Researcher: The target is a MarR family DNA-binding transcriptional regulator from Anaerocolumna: MKENINTLIHFSYITKTYQQFIQEFMKNSSFSPNEMNLMLFLANNKADTAIDFVKETGASKSLLTRSADSLVDQGYIRKEPDQGDKRFTHLKLTEKGEEIASTLRTLRSDFMKKLTDNISQEEFLAFQETLEKMKQNILK

The starting minibinder is: MYEELERFISRRVAAAGFKYRFYSLQGDDFAVLLFKTLPNGRTVPHAFTLLKSLSLDELEAEIDRRIERHKRYVAEDEARAAQ

A model of the two together, with the target as the first chain:
């Protein structure tokens, strides 16, 4: 039991270390972590609605709305209504937004190279499968 | 090994009135952030990457192109703040 508690502490440590790495590079940008996460989501996306973002990340809808509105006001994303259902609004990166998101993706990739040093592809794939099972247990 | 590039960045960025952050990543890239804080307290960023495989001349030319692009972004955000 005590070693299972340490597992959650390890997840938190890795996540905080990643956030600190990104924040140190971007500290003079004025982007919030939520704004950066939204831009990364849109850059990697097959989906681009608020519903998709909340579903995939577990983020608060109210925080997402504020982050989206802030990024629209700053010119990093734009809103496009859905062709069939006006309740859905698509969020699209602008040229400015794509440049930020592309750099954030590179920084994330660099962090992942360091994080997975001396970890084989097979080990990491097995770990990812285990993480997916854990996520599905929560979503039940 | 990239002291000349960082000295170039420092001089050119300062001459344009901007500040910067510069990192040599483990991969094939440099990460660069240009930024300027406007009088209203907002900071306008321009983040980009450069390939380590480029020659010093090519890296310097790309930095100059990015400085010009950042001037445009600053002007756009100044115009937004005036509205």
């Amino acid at each position: 039991m005590k070693e299972n508690i340490n597992t959650l502490i390890h997840f938190s440590y890795i996540t905080k270390t990643y956030q600190q790495f990104i924040q140190e590079f971007m500290k003079n940008s004025s982007f919030s972590p939520n704004e950066m996460n939204l831009m990364l989501f849109l850059a990697n996306n097959k989906a681009d609605t608020a519903i998709d973002f909340v579903k995939e990340t577990g983020a608060s809808k109210s925080l997402l709305t504020r982050s989206a509105d802030s990024l629209v006001d700053q010119g990093y994303i734009r809103k496009e209504p859905d062709q069939g259902d006006k309740r859905f609004t698509h969020l699209k990166l602008t040229e400015k937004g794509e440049e930020i998101a592309s750099t954030l993706r590179t920084l994330r990739s660099d962090f992942m190279k360091k994080l997975t040093d001396n970890i084989s592809q097979e080990e990491f794939l097995a770990f990812q499968e285990t993480l997916e099972k854990m996520k599905q247990n929560i979503l039940k | 090994m990239y002291e000349e590039l960082e000295r170039f960045i420092s001089r050119r960025v300062a001459a344009a009135g901007f500040k910067y952050r510069f990192y040599s990543l483990q991969g094939d890239d440099f990460a660069v952030l240009l930024f300027k804080t406007l009088p209203n307290g907002r900071t306008v960023p321009h983040a980009f990457t450069l390939l380590k495989s480029l020659s010093l001349d090519e890296l310097e030319a790309e930095i100059d192109r990015r400085i010009e692009r950042h001037k445009r972004y600053v002007a756009e955000d100044e115009a937004r703040a005036a509205q």

Modeller: Every structure and outcome here is a computed prediction, not a measurement.

Researcher: Do the binder edits L25I, Q26N and Y73I cost us any predicted binding?

Modeller: No, predicted binding holds. In the binder's loop, I25 keeps target D110 but loses L107, and N26 preserves the backbone hydrogen bond to D110. On the second helix, I73 lacks tyrosine's hydroxyl and gives up target E99. Binder Y23 gains contacts with target F21, L107 and K114, perhaps compensating. The starting design remains the baseline.

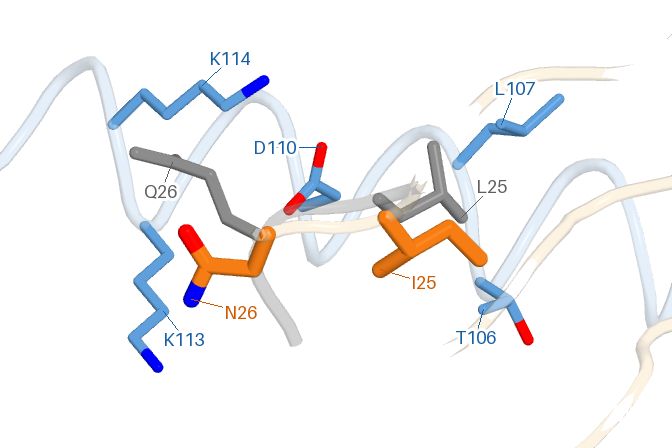
L25I and Q26N near target L107 and D110, with old side chains gray, new ones orange and target residues blue. Only one of the repeated predictions is pictured each time, with dashes for its possible hydrogen bonds; the description keeps to bonds found in a majority of the models.

Researcher: Is the candidate with D29R, A31Y and L33F a downgrade?

Modeller: No, it is predicted to be a lateral move, so the baseline stays. On the second strand, Y31 trades target F25 for T103, T106 and L107 and hydrogen-bonds to D110, while F33 adds T103. But R29 only grazes target T106, and binder L25 and Q26 lose D110, so gains and losses may cancel.

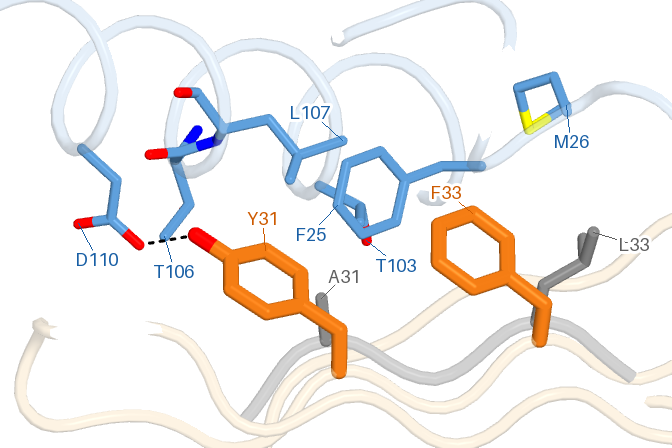
A31Y and L33F with target F25, M26, T103, L107 and D110.

Researcher: With R42Q and R66Y, does the binder hold on any differently?

Modeller: Yes, its modelled hold weakens. Position 42, on the third strand, only brushes target Q74 either way. On the second helix, R66 forms a salt bridge with target E99 that uncharged tyrosine cannot, which is the likelier cause.

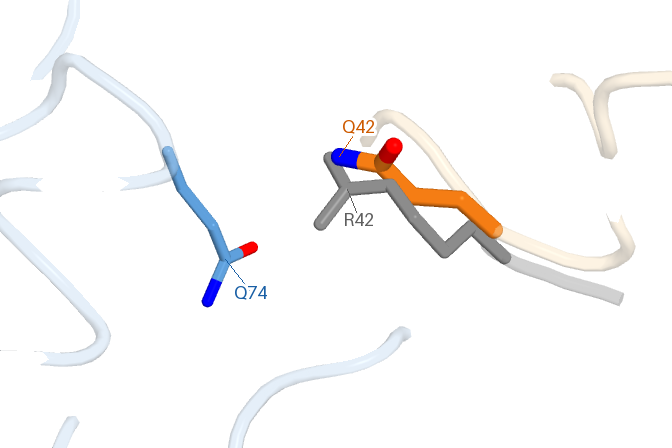
R42Q beside target Q74.

Researcher: Does the candidate with R42N, F48S and R80K retain less affinity?

Modeller: Yes, far less is predicted, with no reliable placement on the target. In the baseline, third-strand F48 hydrogen-bonds to target T103 through its backbone, and helical R80 sits near the like-charged target K96. Serine keeps that backbone, so these contacts don't explain the drop.

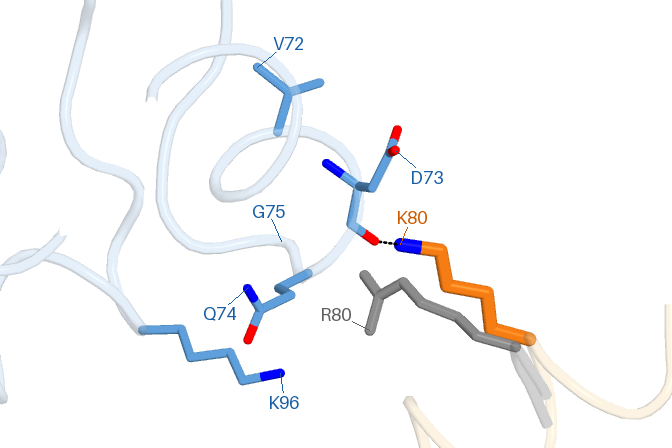
R80K with target D73, Q74 and K96.

Researcher: Do Y23L, Q26Y and F48P cost us binding?

Modeller: Yes, the predicted loss is large, and the binder's position becomes uncertain. The edits alter first-strand Y23, which rests against target F25, and two residues whose backbones bond to target D110 and T103. Proline has no amide hydrogen and suits strands poorly, making F48P one suspect.

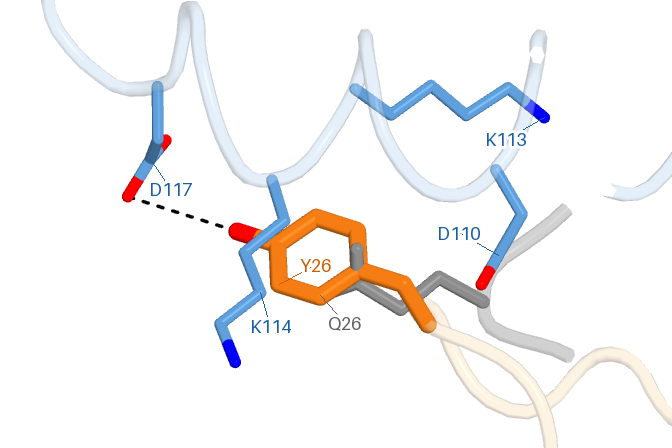
Q26Y near target D110, K113 and K114.

Researcher: Should we consider L25V, R69N and E76F a downgrade?

Modeller: Yes, a predicted downgrade. The shorter V25 touches target T106 instead of L107. On the second helix, N69 loses arginine's salt bridge to target E99, and F76 hardly reaches the target. Isoleucine at 25 also loses L107 with no net penalty, so I suspect the missing charge pair more.

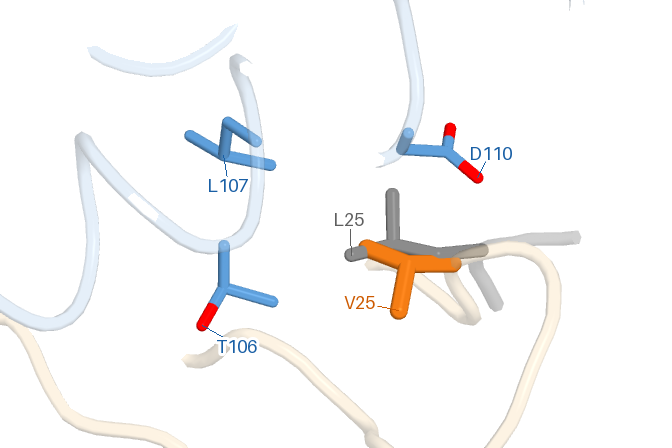
L25V with target T106, L107 and D110.

Researcher: If we swap in A47I and F48A, does the grip change?

Modeller: Yes, the modelled grip is much weaker. I47 adds packing against target F25, but both third-strand positions lose their backbone hydrogen bonds to target T103. Extra bulk at 47, or losing the ring at 48, may unseat the strand.

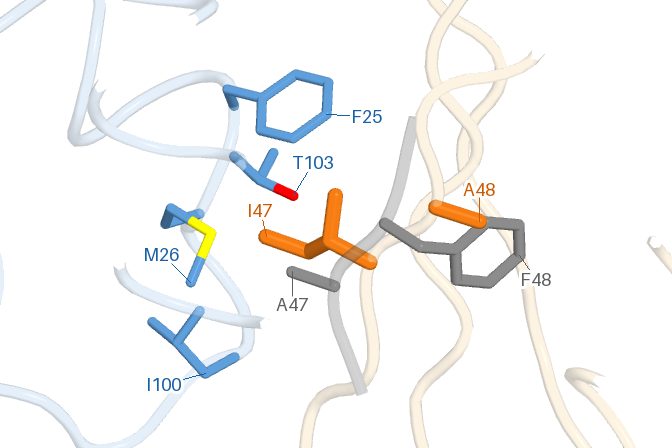
A47I and F48A with target F25, M26, I100 and T103.

Researcher: Do R21V and Q26S leave us with less affinity?

Modeller: No, predicted affinity rises, and this becomes the baseline. First-strand R21 has a salt bridge to target E24 but lies near the positive K27; V21 sheds both and packs against target F25. In the loop, S26 keeps the backbone bond to target D110, adds a second hydrogen bond to it and touches K114. Either edit could supply the gain.

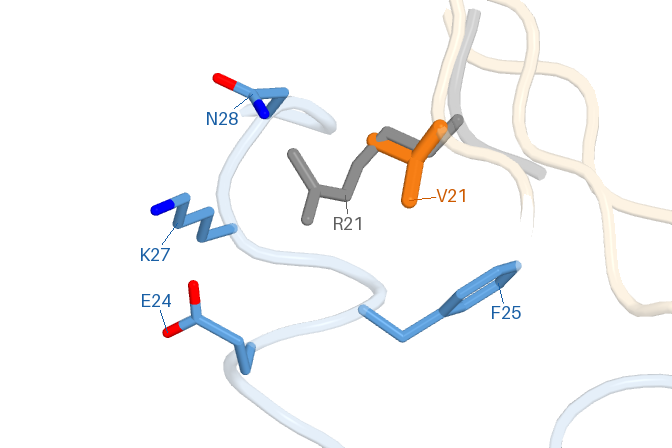
R21V with target E24, F25, K27 and N28.

Researcher: Is there a binding cost to L25E, R66I and R80Y?

Modeller: Yes, a heavy predicted one, and no dependable complex emerges. L25 lies against target L107 and D110, where glutamate would plausibly be repelled by the aspartate. R66 only skims target E99 in this baseline, and R80 is near target K96, but neither helix edit can be cleared.

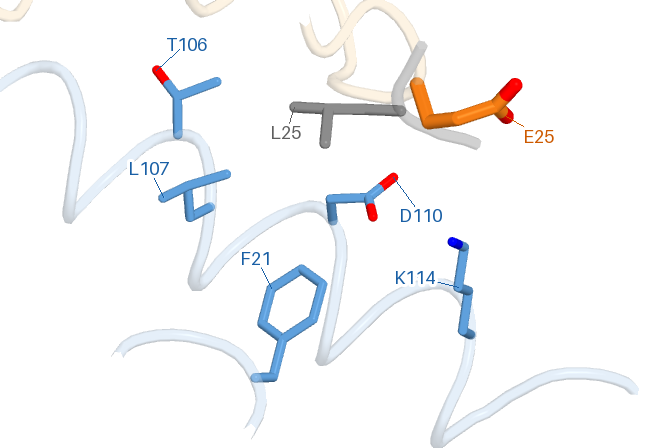
L25E with target F21, L107 and D110.

Researcher: Is the V21I, F35Y and F48P candidate a step down?

Modeller: Yes, a steep predicted step down, with no trustworthy pose. The first two edits modestly enlarge side chains touching target F25 and N28. Proline again replaces the residue bonded to target T103. Every candidate lacking F48 so far fares badly, so its ring may support the binder's fold, though it never changes alone.

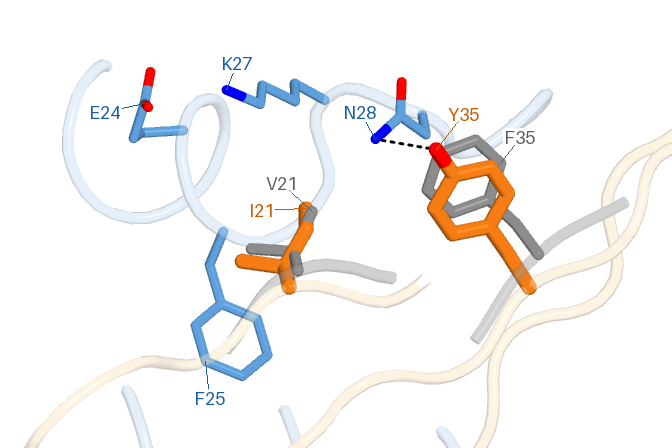
V21I and F35Y with target F25, K27 and N28.

Researcher: Do L25N, P45M and A47T alter the binder's hold?

Modeller: Yes, the computed hold is looser. Polar N25 loses target L107. On the third strand, M45 gains target M26 and I100 but loses Y76, while T47 replaces alanine's backbone bond to target T103 with side-chain hydrogen bonds. The new contacts apparently fail to repay those losses.

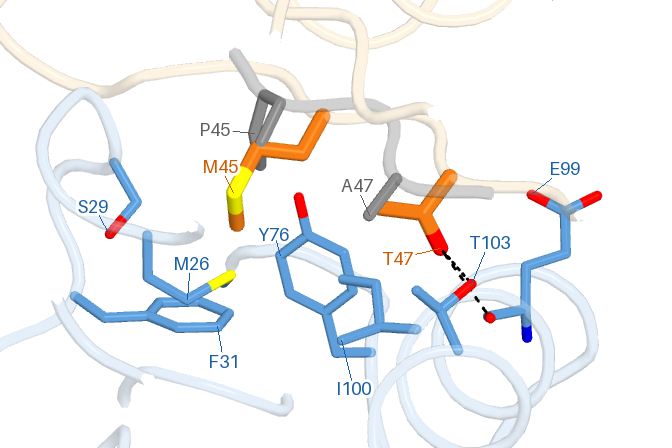
P45M and A47T with target M26, Y76, I100 and T103.

Researcher: Does the L33D and F35Y candidate keep less affinity?

Modeller: Yes, much less is expected, and its docking is unresolved. Second-strand L33 covers target F25 and N28, and burying aspartate's charge against an aromatic ring is probably costly. However, F35Y, next to target N28, now appears in two poor candidates and may contribute.

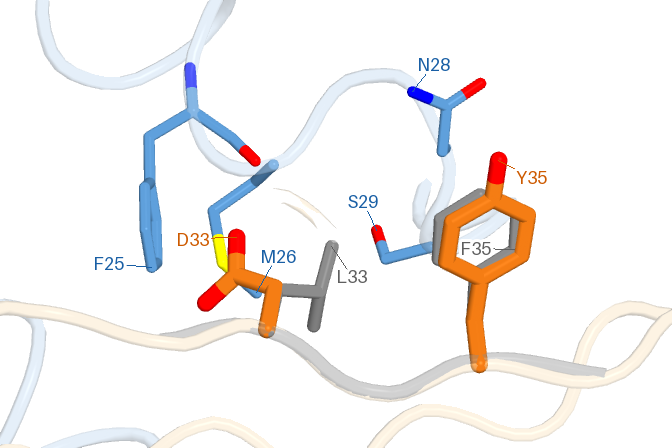
L33D and F35Y laid onto the earlier design's pose, with target F25, M26 and N28.

Researcher: Do we give up binding with A31L and R80K?

Modeller: Yes, predicted binding falls sharply. L31 keeps target F25 and adds L107, while K80 moves away from target K96. Elsewhere, binder V21 loses target F25, L25 loses L107, and F48 loses its bond to T103. Leucine may disturb the sheet's seating, but the larger tyrosine is tolerated at 31 in another combination, so size alone doesn't explain it.

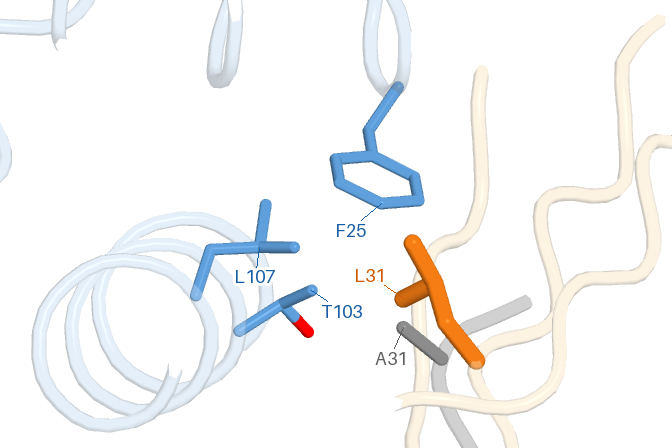
A31L with target F25, T103 and L107.

Researcher: Do Y23M, F35R and T43V amount to a downgrade?

Modeller: Yes, a large one in the predictions, and the binder shifts. M23 loses tyrosine's contact with target F25, R35 leaves target N28 for K27, and third-strand V43 gains backbone bonds to target S30. Binder V21 and L25 also lose their packing, suggesting that new hydrogen bonds cannot replace the nonpolar contacts.

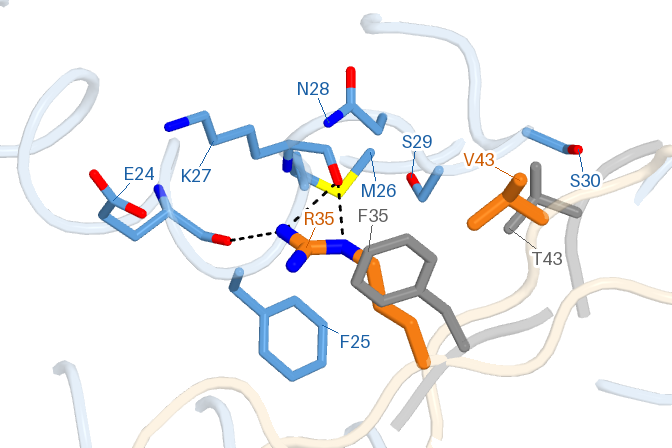
T43V and F35R with target K27, N28, S29 and S30.

Researcher: With D28E, D29H and P45I, does it hold the target differently?

Modeller: Yes, it is predicted to hold better, and this is the new baseline. E28, in the loop, makes no lasting contact, and H29 touches target T106 as aspartate does. I45 keeps proline's contacts with target S29, F31 and Y76, adds I100, and forms a backbone hydrogen bond to Y76. Neighbouring binder residues gain target Q74, S30 and E99. That points to P45I, though it is not isolated.

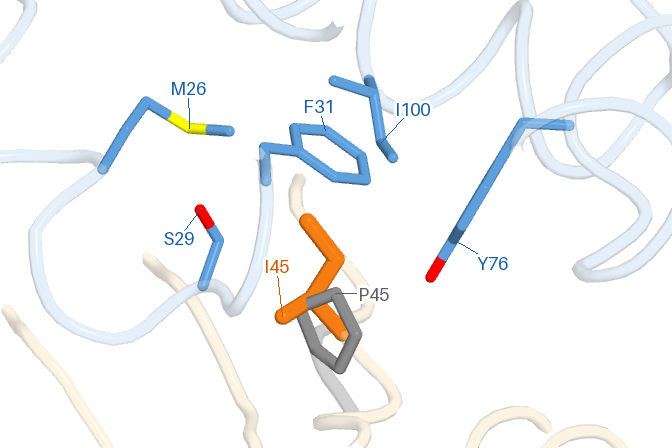
P45I with target S29, F31, Y76 and I100.

Researcher: Is less affinity retained with L33H, V44Y and I45V?

Modeller: Yes, far less by prediction. H33 bonds to the backbone of target F25 but puts a polar ring in a nonpolar spot, and third-strand Y44 packs against target K96. V45, one carbon shorter than isoleucine, loses target Y76 and I100, so an underfilled pocket may be part of the cause.

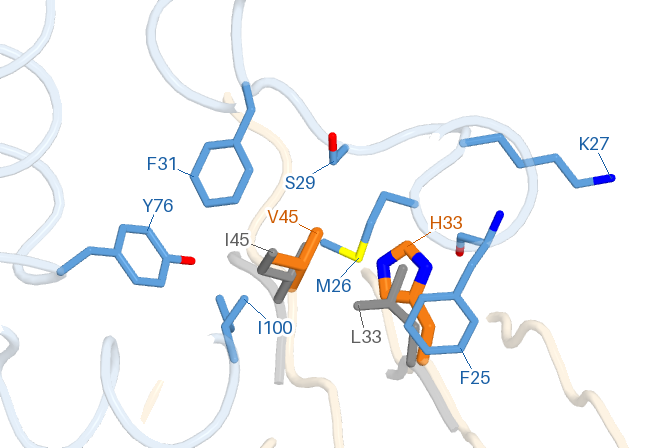
I45V and L33H with target F25, F31, Y76 and I100.

Researcher: Which design comes out best overall?

Modeller: The one carrying R21V, Q26S, D28E, D29H and P45I, with a confidently modelled interface and far better predicted binding than the start: MYEELERFISRRVAAAGFKYVFYSLSGEHFAVLLFKTLPNGRTVIHAFTLLKSLSLDELEAEIDRRIERHKRYVAEDEARAAQ

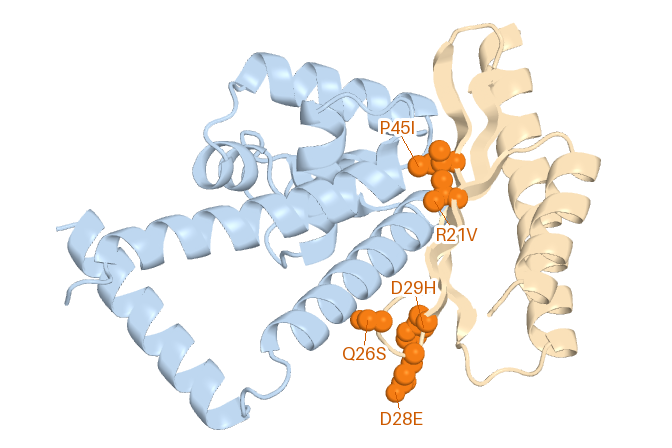
The whole final complex, target pale blue and binder pale orange, with side chains that differ from the start as orange spheres.

Researcher: What does this target want from a binder?

Modeller: The predictions favor nonpolar cover for target F25 from binder V21, Y23, A31 and L33, with L25 reaching target L107 and isoleucine at 45 filling the pocket by target F31, Y76 and I100. They favor backbone hydrogen bonds from the binder's loop to target D110, reinforced by serine at 26, and from A47 and F48 to target T103. On the second helix, they favor arginines at 66 and 69 facing target E99.

They disfavor charged or polar side chains at binder positions 25 and 33, larger ones at 47, and replacing Y23, F35, F48 or R80. Since edits always come in groups, each of these preferences is an inference.